Mutating a nanobody against a bacterial DUF7660 domain-containing protein

Target sequence: MNDLDLYSSETSAVKSRHDFIEFLNNLLTDYQKTGKNWENQNLRDFLEALASYAADVDGYYQNLAKAGGEEIDADTASWRVFADMLRSATVYE

Starting nanobody (VHH) sequence: DVQLQASGGGSVQAGGSLRLSCVASQNIDDGWNMGWYRQVPGSQRERVALIYRSVTLYAGSVEGRFTISRDNAKNSIYLQMNNLKPEDSAVYYCRAFDGKKYWGQGTQVTVSS

Structure prediction before any mutation:
């Protein structure tokens, strides 16, 4: 079973530019094949969602830490943080 | 196209837990955008939780207490609701989205103080 939802922690493995390029290609494939299932299907809606989620993502990292997961500082730029924002912007409102 | 059947509601005291289930009439996979919404009489339905591929999102009021999950083998999604509060009382609906919205029948959740 090769299922993107089974890899919800897969952004934690996005640590290099190479990893991020692979992530972006997977995101593009998602849009090409199932983009009608995104909440944010056009550039305007996607960029709006991206900006809004970027403002809220620290809440996600706080809850991840409370659940025993990784401690992530939303204010420290990293490939993983950028990937999290892009992935969530597909459906964030 | 797709029919959804929600179940698992009931009455509990504050601090209690419930697990909602939603079964789809056809095969669903991780590419299906699925969610739980709730509605109090006189108000609009509000989004509670959403699952799409590896992404899960929650309303701020339920984050840390509710968990959405998916079991593709059973064509189902679930909502585990822990530490329930009276404010969580509502009719809960599951939704599927493929550019069009498909709604299940609601299941009542009642949380007494």
């Amino acid at each position: 079973m090769n299922d993107l939802d089974l890899y919800s922690s897969e952004t934690s493995a996005v640590k290099s530019r190479h990893d991020f390029i692979e992530f972006l290609n997977n995101l593009l494939t998602d849009y090409q094949k199932t983009g009608k299932n995104w909440e944010n299907q056009n550039l305007r809606d996607f960029l709006e969602a991206l900006a809004s989620y970027a403002a809220d993502v620290d809440g996600y990292y706080q809850n991840l830490a409370k659940a025993g997961g990784e401690e992530i500082d939303a204010d420290t730029a990293s490939w993983r943080v950028f990937a999290d924002m892009l992935r969530s912007a597909t459906v964030y409102e | 196209d797709v029919q959804l059947q929600a179940s698992g509601g009931g009455s509990v005291q504050a601090g209690g837990s419930l697990r909602l289930s939603c079964v789809a009439s056809q095969n669903i996979d991780d590419g299906w955008n699925m969610g739980w919404y709730r509605q109090v009489p006189g108000s609009q339905r509000e989004r509670v939780a959403l699952i799409y591929r590896s992404v899960t999102l929650y309303a701020g009021s339920v984050e840390g207490r509710f968990t959405i999950s998916r079991d593709n083998a059973k064509n189902s999604i679930y909502l585990q609701m822990n530490n329930l509060k009276p404010e969580d009382s509502a009719v809960y609906y599951c939704r599927a989205f493929d550019g069009k919205k498909y709604w299940g029948q609601g299941t009542q959740v009642t949380v007494s103080s």

The site comprised the target's helical Asp30, Thr34, Lys36 and Asn37, loop residues Trp38 and Glu39, a stretch from Arg87 to Glu93, and residues near the N-terminus. All three binder CDRs and some framework faced it. Numbering runs sequentially along each chain, not by an antibody scheme. Every structure and effect on binding here was computed, not measured. Each mutant was built from and compared with the incumbent, the best design so far.

With Gly31Asn + Tyr52Trp + Ser54Asn, the binder's predicted hold on the target loosened sharply. No reliable pose emerged. In CDR2, Tyr52 had hydrogen-bonded to target Asp30, Thr34 and Trp38, so losing its hydroxyl was a plausible cause, though not an isolated one.

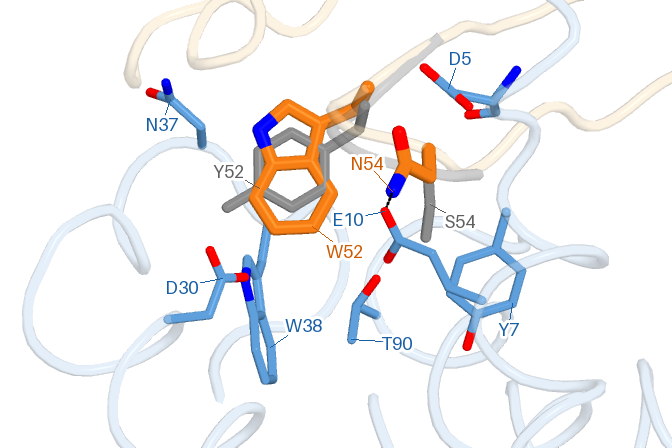
Tyr52Trp and Ser54Asn with target Glu10, Asp30 and Trp38, with old side chains gray, new ones orange and target residues blue. The close-ups each come from a single predicted structure, whose polar contacts are dashed; the text follows the consensus of the predictions, so the two can differ.

The short version for Arg53Thr: much weaker predicted binding. This CDR2 arginine had formed a salt bridge with target Asp30 and a hydrogen bond to Thr34. Short, neutral threonine only grazed target Arg87, and the binder's neighbouring Tyr52 also lost its bond to Thr34.

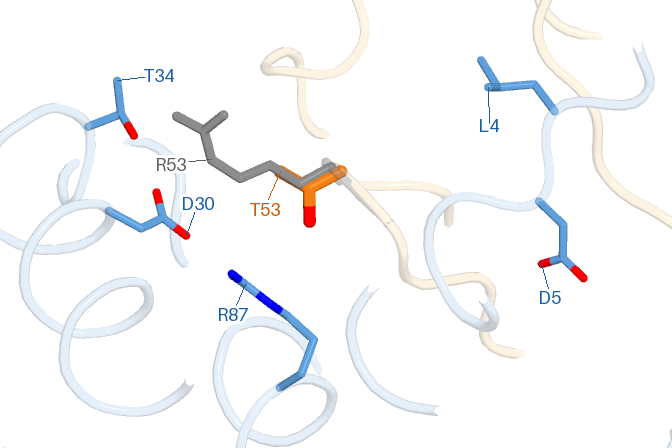
Arg53Thr with target Asp30, Thr34 and Arg87.

Per the calculation, Asp30Asn + Asp98Arg + Gly99Phe appeared to compromise binding badly. The complex could not be placed with confidence. In CDR3, Gly99 had bonded backbone to backbone with target Lys36; added bulk or positive charge beside that lysine may have disturbed the loop.

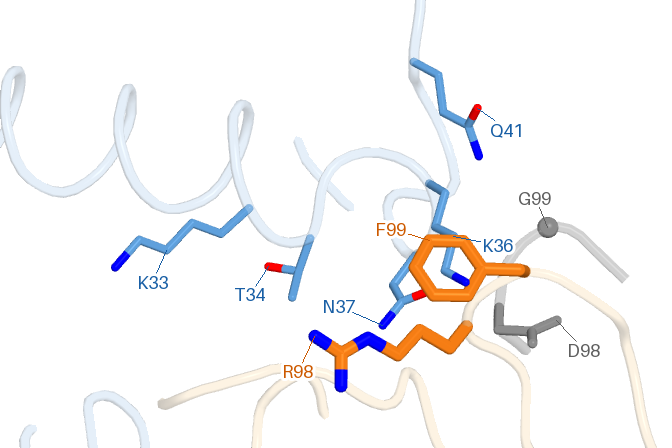
Gly99Phe and Asp98Arg, overlaid on the incumbent's pose, with target Lys36 and Asn37.

Phe97Lys probably improved binding, according to the model. The CDR3 phenylalanine had rested against target Asn37 and Glu39. Lysine kept the Asn37 packing, hydrogen-bonded to the Trp38 backbone and formed a salt bridge with Glu39, apparently suiting this polar patch better. Binder Asp98 and Gly99 gained hydrogen bonds to Asn37, while Gly99 released Lys36. This mutant became the incumbent.

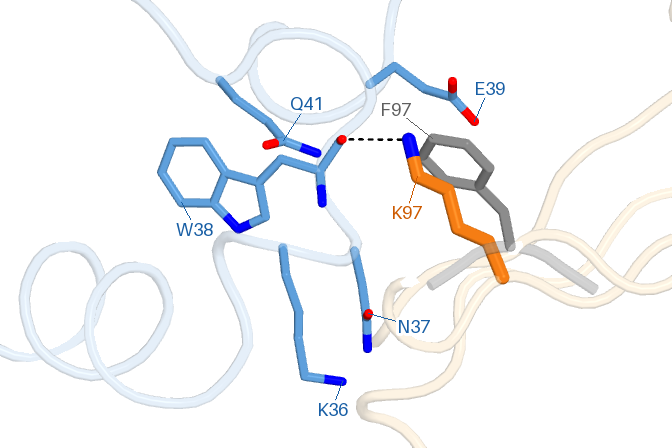
Phe97Lys with target Asn37, Trp38 and Glu39.

With Leu50Val + Val55Thr + Lys97Ser, the modelled grip slackened greatly. In CDR2, Val50 no longer reached target Glu39, and Thr55 gained a hydrogen bond to Arg87 but gave up packing on Ser88 and Val91. Ser97 kept only a faint touch on Asn37. Any of these losses could have contributed.

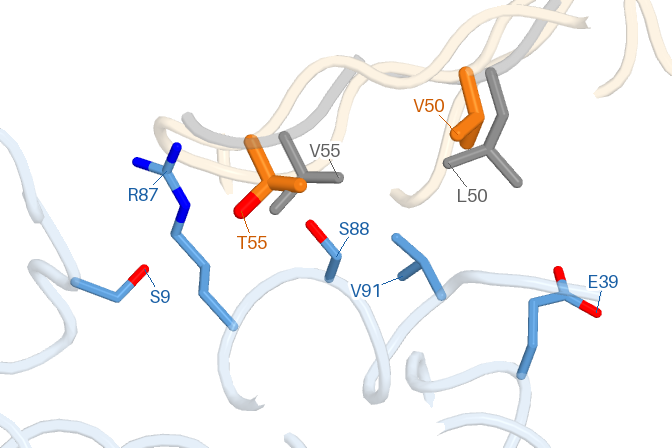
Val55Thr and Leu50Val with target Glu39, Arg87, Ser88 and Val91.

The short version for Asn33Asp + Asp98Arg + Gly99Gln: binding expected to be far worse. There was no dependable pose. Asn33, in CDR1, had hydrogen-bonded to target Glu39, and Asp98 had paired with target Lys36, so both replacements risked bringing like charges together.

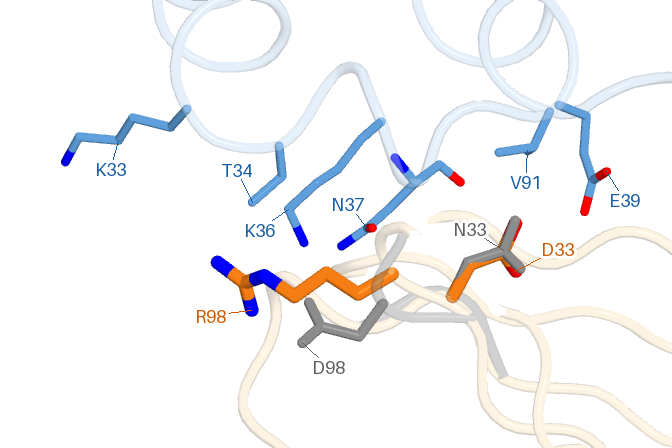
Asn33Asp and Asp98Arg, overlaid on the incumbent's pose, with target Lys36, Asn37 and Glu39.

Per the model, Lys97Gly appeared to damage binding severely. Glycine lost the contacts with target Trp38 and Glu39 and scarcely met Asn37, while binder Asp98 lost its salt bridge to Lys36. A long side chain here seemed to support this whole stretch of CDR3.

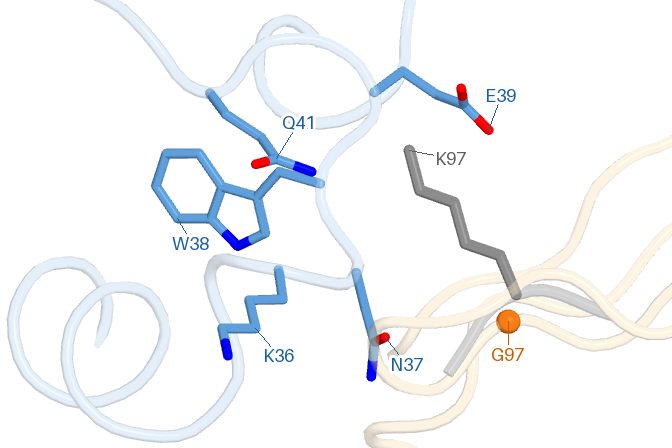
Lys97Gly with target Lys36, Asn37, Trp38 and Glu39.

Ser54Lys probably made no difference to predicted binding. The CDR2 serine's hydrogen bond to target Arg87 gave way to packing on Ser8, and binder Arg53 picked up target Tyr7. The trade looked even, and the incumbent stayed.

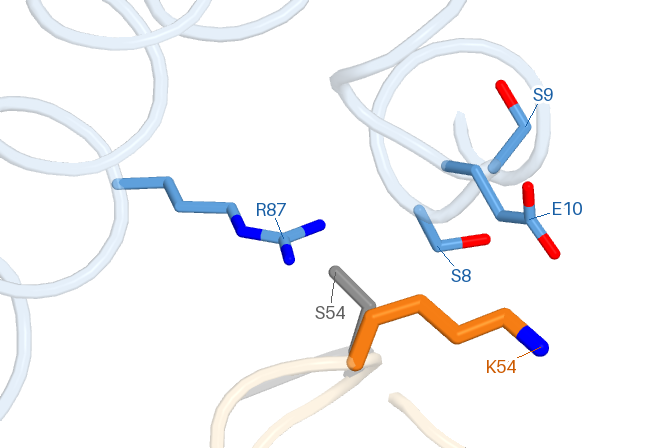
Ser54Lys with target Ser8 and Arg87.

With Asn33Pro + Tyr52Lys + Val55Phe, the computed hold weakened drastically. The pose was too uncertain to read. Proline could not reproduce Asn33's hydrogen bonds, lysine lacked Tyr52's ring, and phenylalanine may have crowded Val55's place against target Arg87, Ser88 and Val91.

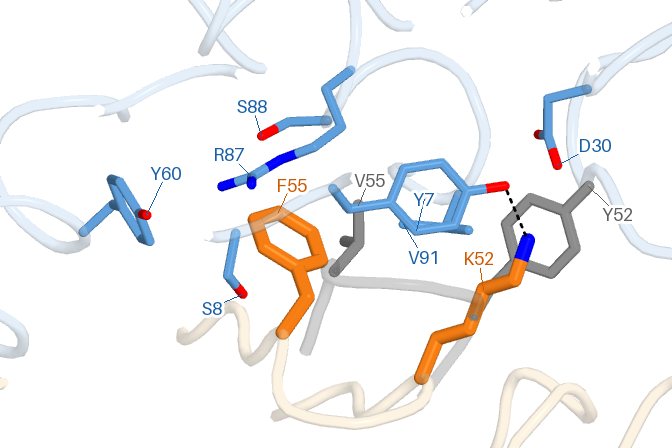
Tyr52Lys and Val55Phe with target Asp30, Arg87, Ser88 and Val91.

The short version for Leu50Pro + Arg95Ala + Asp98His: likely no change in modelled binding. Yet Pro50 only brushed target Val91, CDR3 positions 95 and 97 lost their salt bridges to Glu39, and His98 lost the one to Lys36. New contacts from binder Ser54 to target Ser8 and binder Leu57 to target Tyr53 may have compensated, or those bridges mattered little. The mutant was not kept.

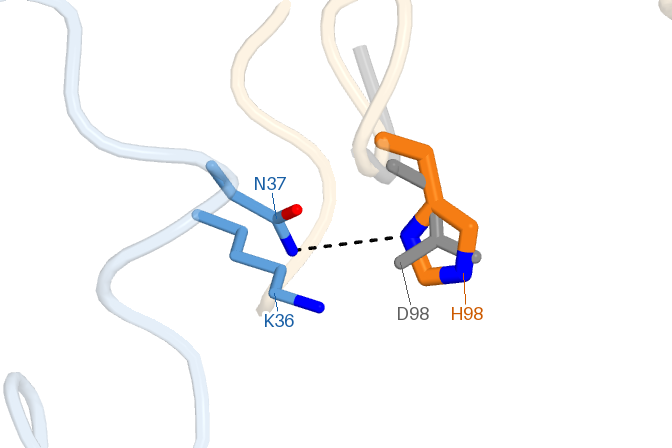
Asp98His with target Lys36 and Asn37.

Per the prediction, Trp32Asp + Thr56Ile + Asp98Glu appeared to boost binding. The contacts did not explain why. CDR1 position 32 still just skimmed target Asn37, and Ile56 in CDR2 made no steady contact. Glu98 only grazed Lys36 and Asn37, where aspartate had bonded, and binder Lys97 lost its salt bridge and hydrogen bond. All three mutations passed into the new incumbent, with none individually credited.

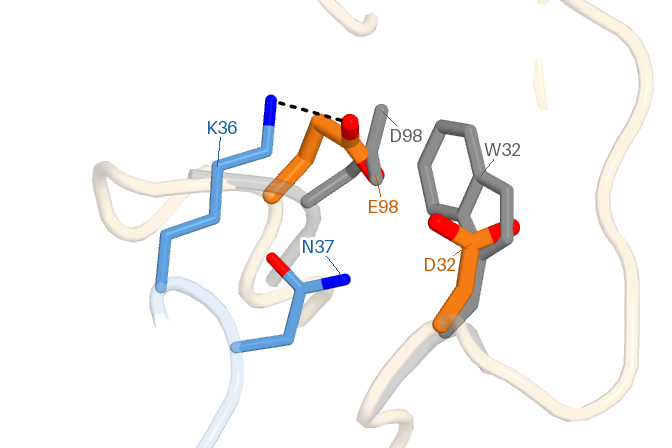
Asp98Glu and Trp32Asp with target Lys36 and Asn37.

Arg53Asp + Glu98Arg + Gly99Asn probably impaired binding heavily, as modelled. Asp53 found a salt bridge with target Arg87 but sat near the acidic Glu10 and Asp30, turning a former attraction into likely repulsion. Arg98 hardly engaged the target, and Asn99 kept the backbone bond to Asn37, making position 53 the main suspect.

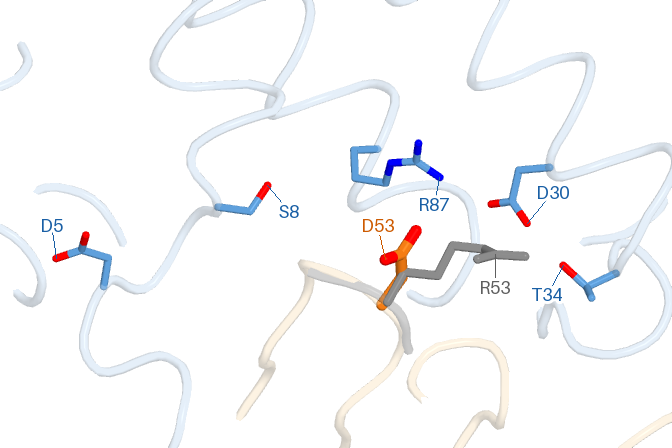
Arg53Asp with target Asp30, Thr34 and Arg87.

With Tyr52Lys + Val55Ile + Gly99Tyr, the expected hold became far looser. No convincing pose was found. Tyr52's ring had packed on target Asp30, Trp38 and Val91, which a flexible lysine would struggle to mimic, though the other mutations also added bulk.

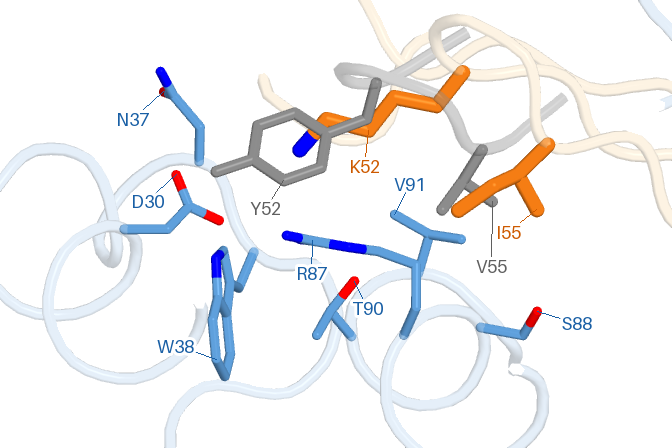
Tyr52Lys and Val55Ile with target Asp30, Trp38, Arg87 and Val91.

The short version for Asn33Asp alone: a large drop in predicted binding. Asparagine had hydrogen-bonded to target Glu39 and the Asn37 backbone. Aspartate, similar in size but unable to donate those bonds, instead set a negative charge beside Glu39. This mutation could by itself have accounted for the setback in the earlier triple containing it.

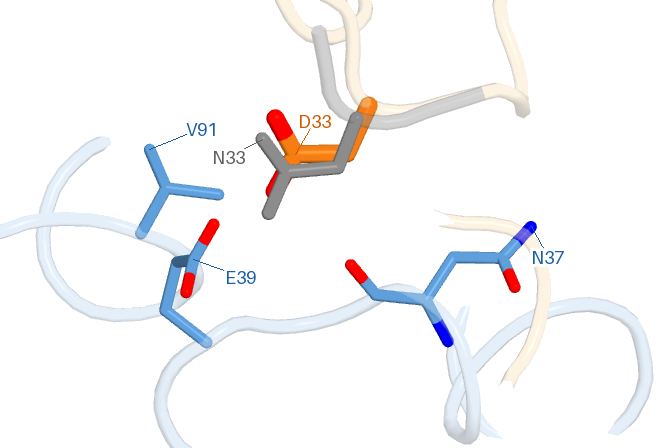
Asn33Asp with target Asn37 and Glu39.

Per the calculation, Arg53Asn appeared to undermine binding substantially. Asparagine still hydrogen-bonded to target Asp30, but the salt bridge, the packing and the Thr34 bond were gone, as was binder Ser54's bond to Arg87. Polarity without arginine's reach and charge seemed insufficient.

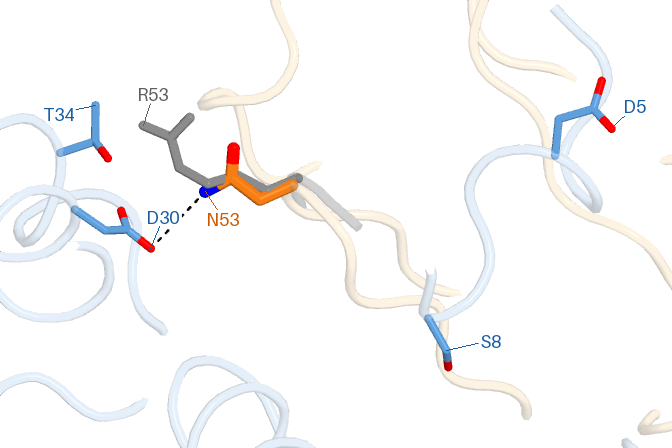
Arg53Asn with target Asp30 and Thr34.

Tyr52Gly + Ser54Glu + Leu57Ile probably cost much of the predicted binding. The binder had no trustworthy placement. Glycine removed Tyr52's entire side chain, while isoleucine changed the shape of a CDR2 residue that had lain on target Val91 and Tyr92.

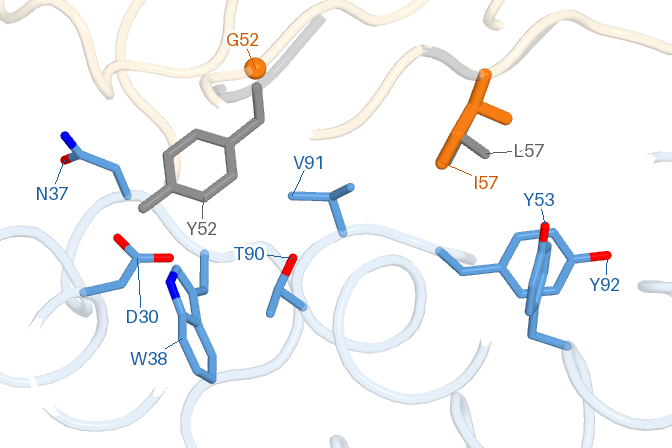
Tyr52Gly and Leu57Ile, overlaid on the incumbent's pose, with target Trp38, Val91 and Tyr92.

With Asp30Tyr + Gly31Tyr + Ser54Leu, the modelled hold fell off steeply. In CDR1, Tyr30 hydrogen-bonded to target Glu10, and Tyr31 kept the backbone bond to Asn37. Leu54 traded bonds to target Ser9 and Arg87 for packing on Leu6 and Glu10. Binder Arg53 gained a salt bridge to Glu10 but lost Thr34 and neared the like-charged Arg87, while Tyr52 stopped packing on target Asp30. The new contacts may have come at the expense of CDR2's fit.

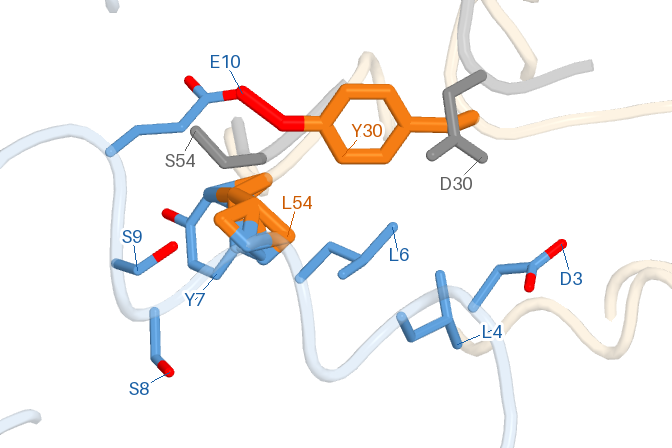
Ser54Leu and Asp30Tyr with target Leu6, Ser9 and Glu10.

The short version for Tyr52Gly + Arg95Ser + Gly99Arg: far poorer computed binding. Again the pose was unresolved. Arg95's salt bridge to target Glu39 had been lost before without a net penalty, which pointed more toward positions 52 and 99.

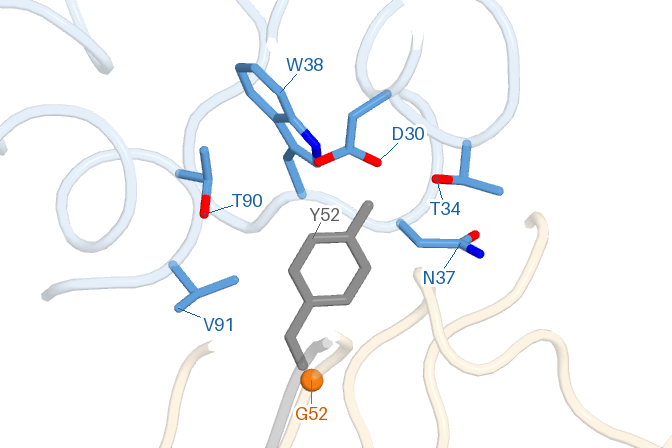
Tyr52Gly, overlaid on the incumbent's pose, with target Asp30, Thr34, Trp38 and Val91.

The best design carried Trp32Asp + Thr56Ile + Phe97Lys + Asp98Glu. It had a confidently modelled interface and was predicted to bind better than the start.

Final sequence: DVQLQASGGGSVQAGGSLRLSCVASQNIDDGDNMGWYRQVPGSQRERVALIYRSVILYAGSVEGRFTISRDNAKNSIYLQMNNLKPEDSAVYYCRAKEGKKYWGQGTQVTVSS

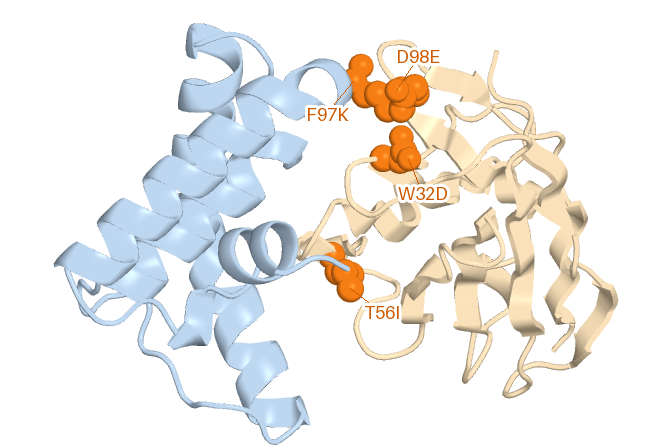
The final complex, with the target pale blue, the binder pale orange and side chains differing from the start as orange spheres.

The predictions favored a binder that complemented the target's acidic Asp30 and Glu39. Single mutations gave the clearest evidence: arginine at binder position 53 to reach target Asp30 and Thr34, a neutral hydrogen-bond donor such as asparagine at 33 for Asn37 and Glu39, and a long side chain at 97. Lysine did best there, although it ended by packing on target Asn37, Trp38 and Glu39 without a salt bridge.

Combined mutants suggested, less firmly, keeping binder Tyr52 between target Asp30, Trp38 and Val91, compact hydrophobic Val55 against Arg87 to Val91, and Gly99 beside Asn37. Binder position 54 tolerated lysine, and 50, 95 and 98 accepted some change in combination. The predictions argued against acidic residues at 33 or 53, shortening 53 or 97, and accepting new contacts that disturbed Tyr52 and Arg53.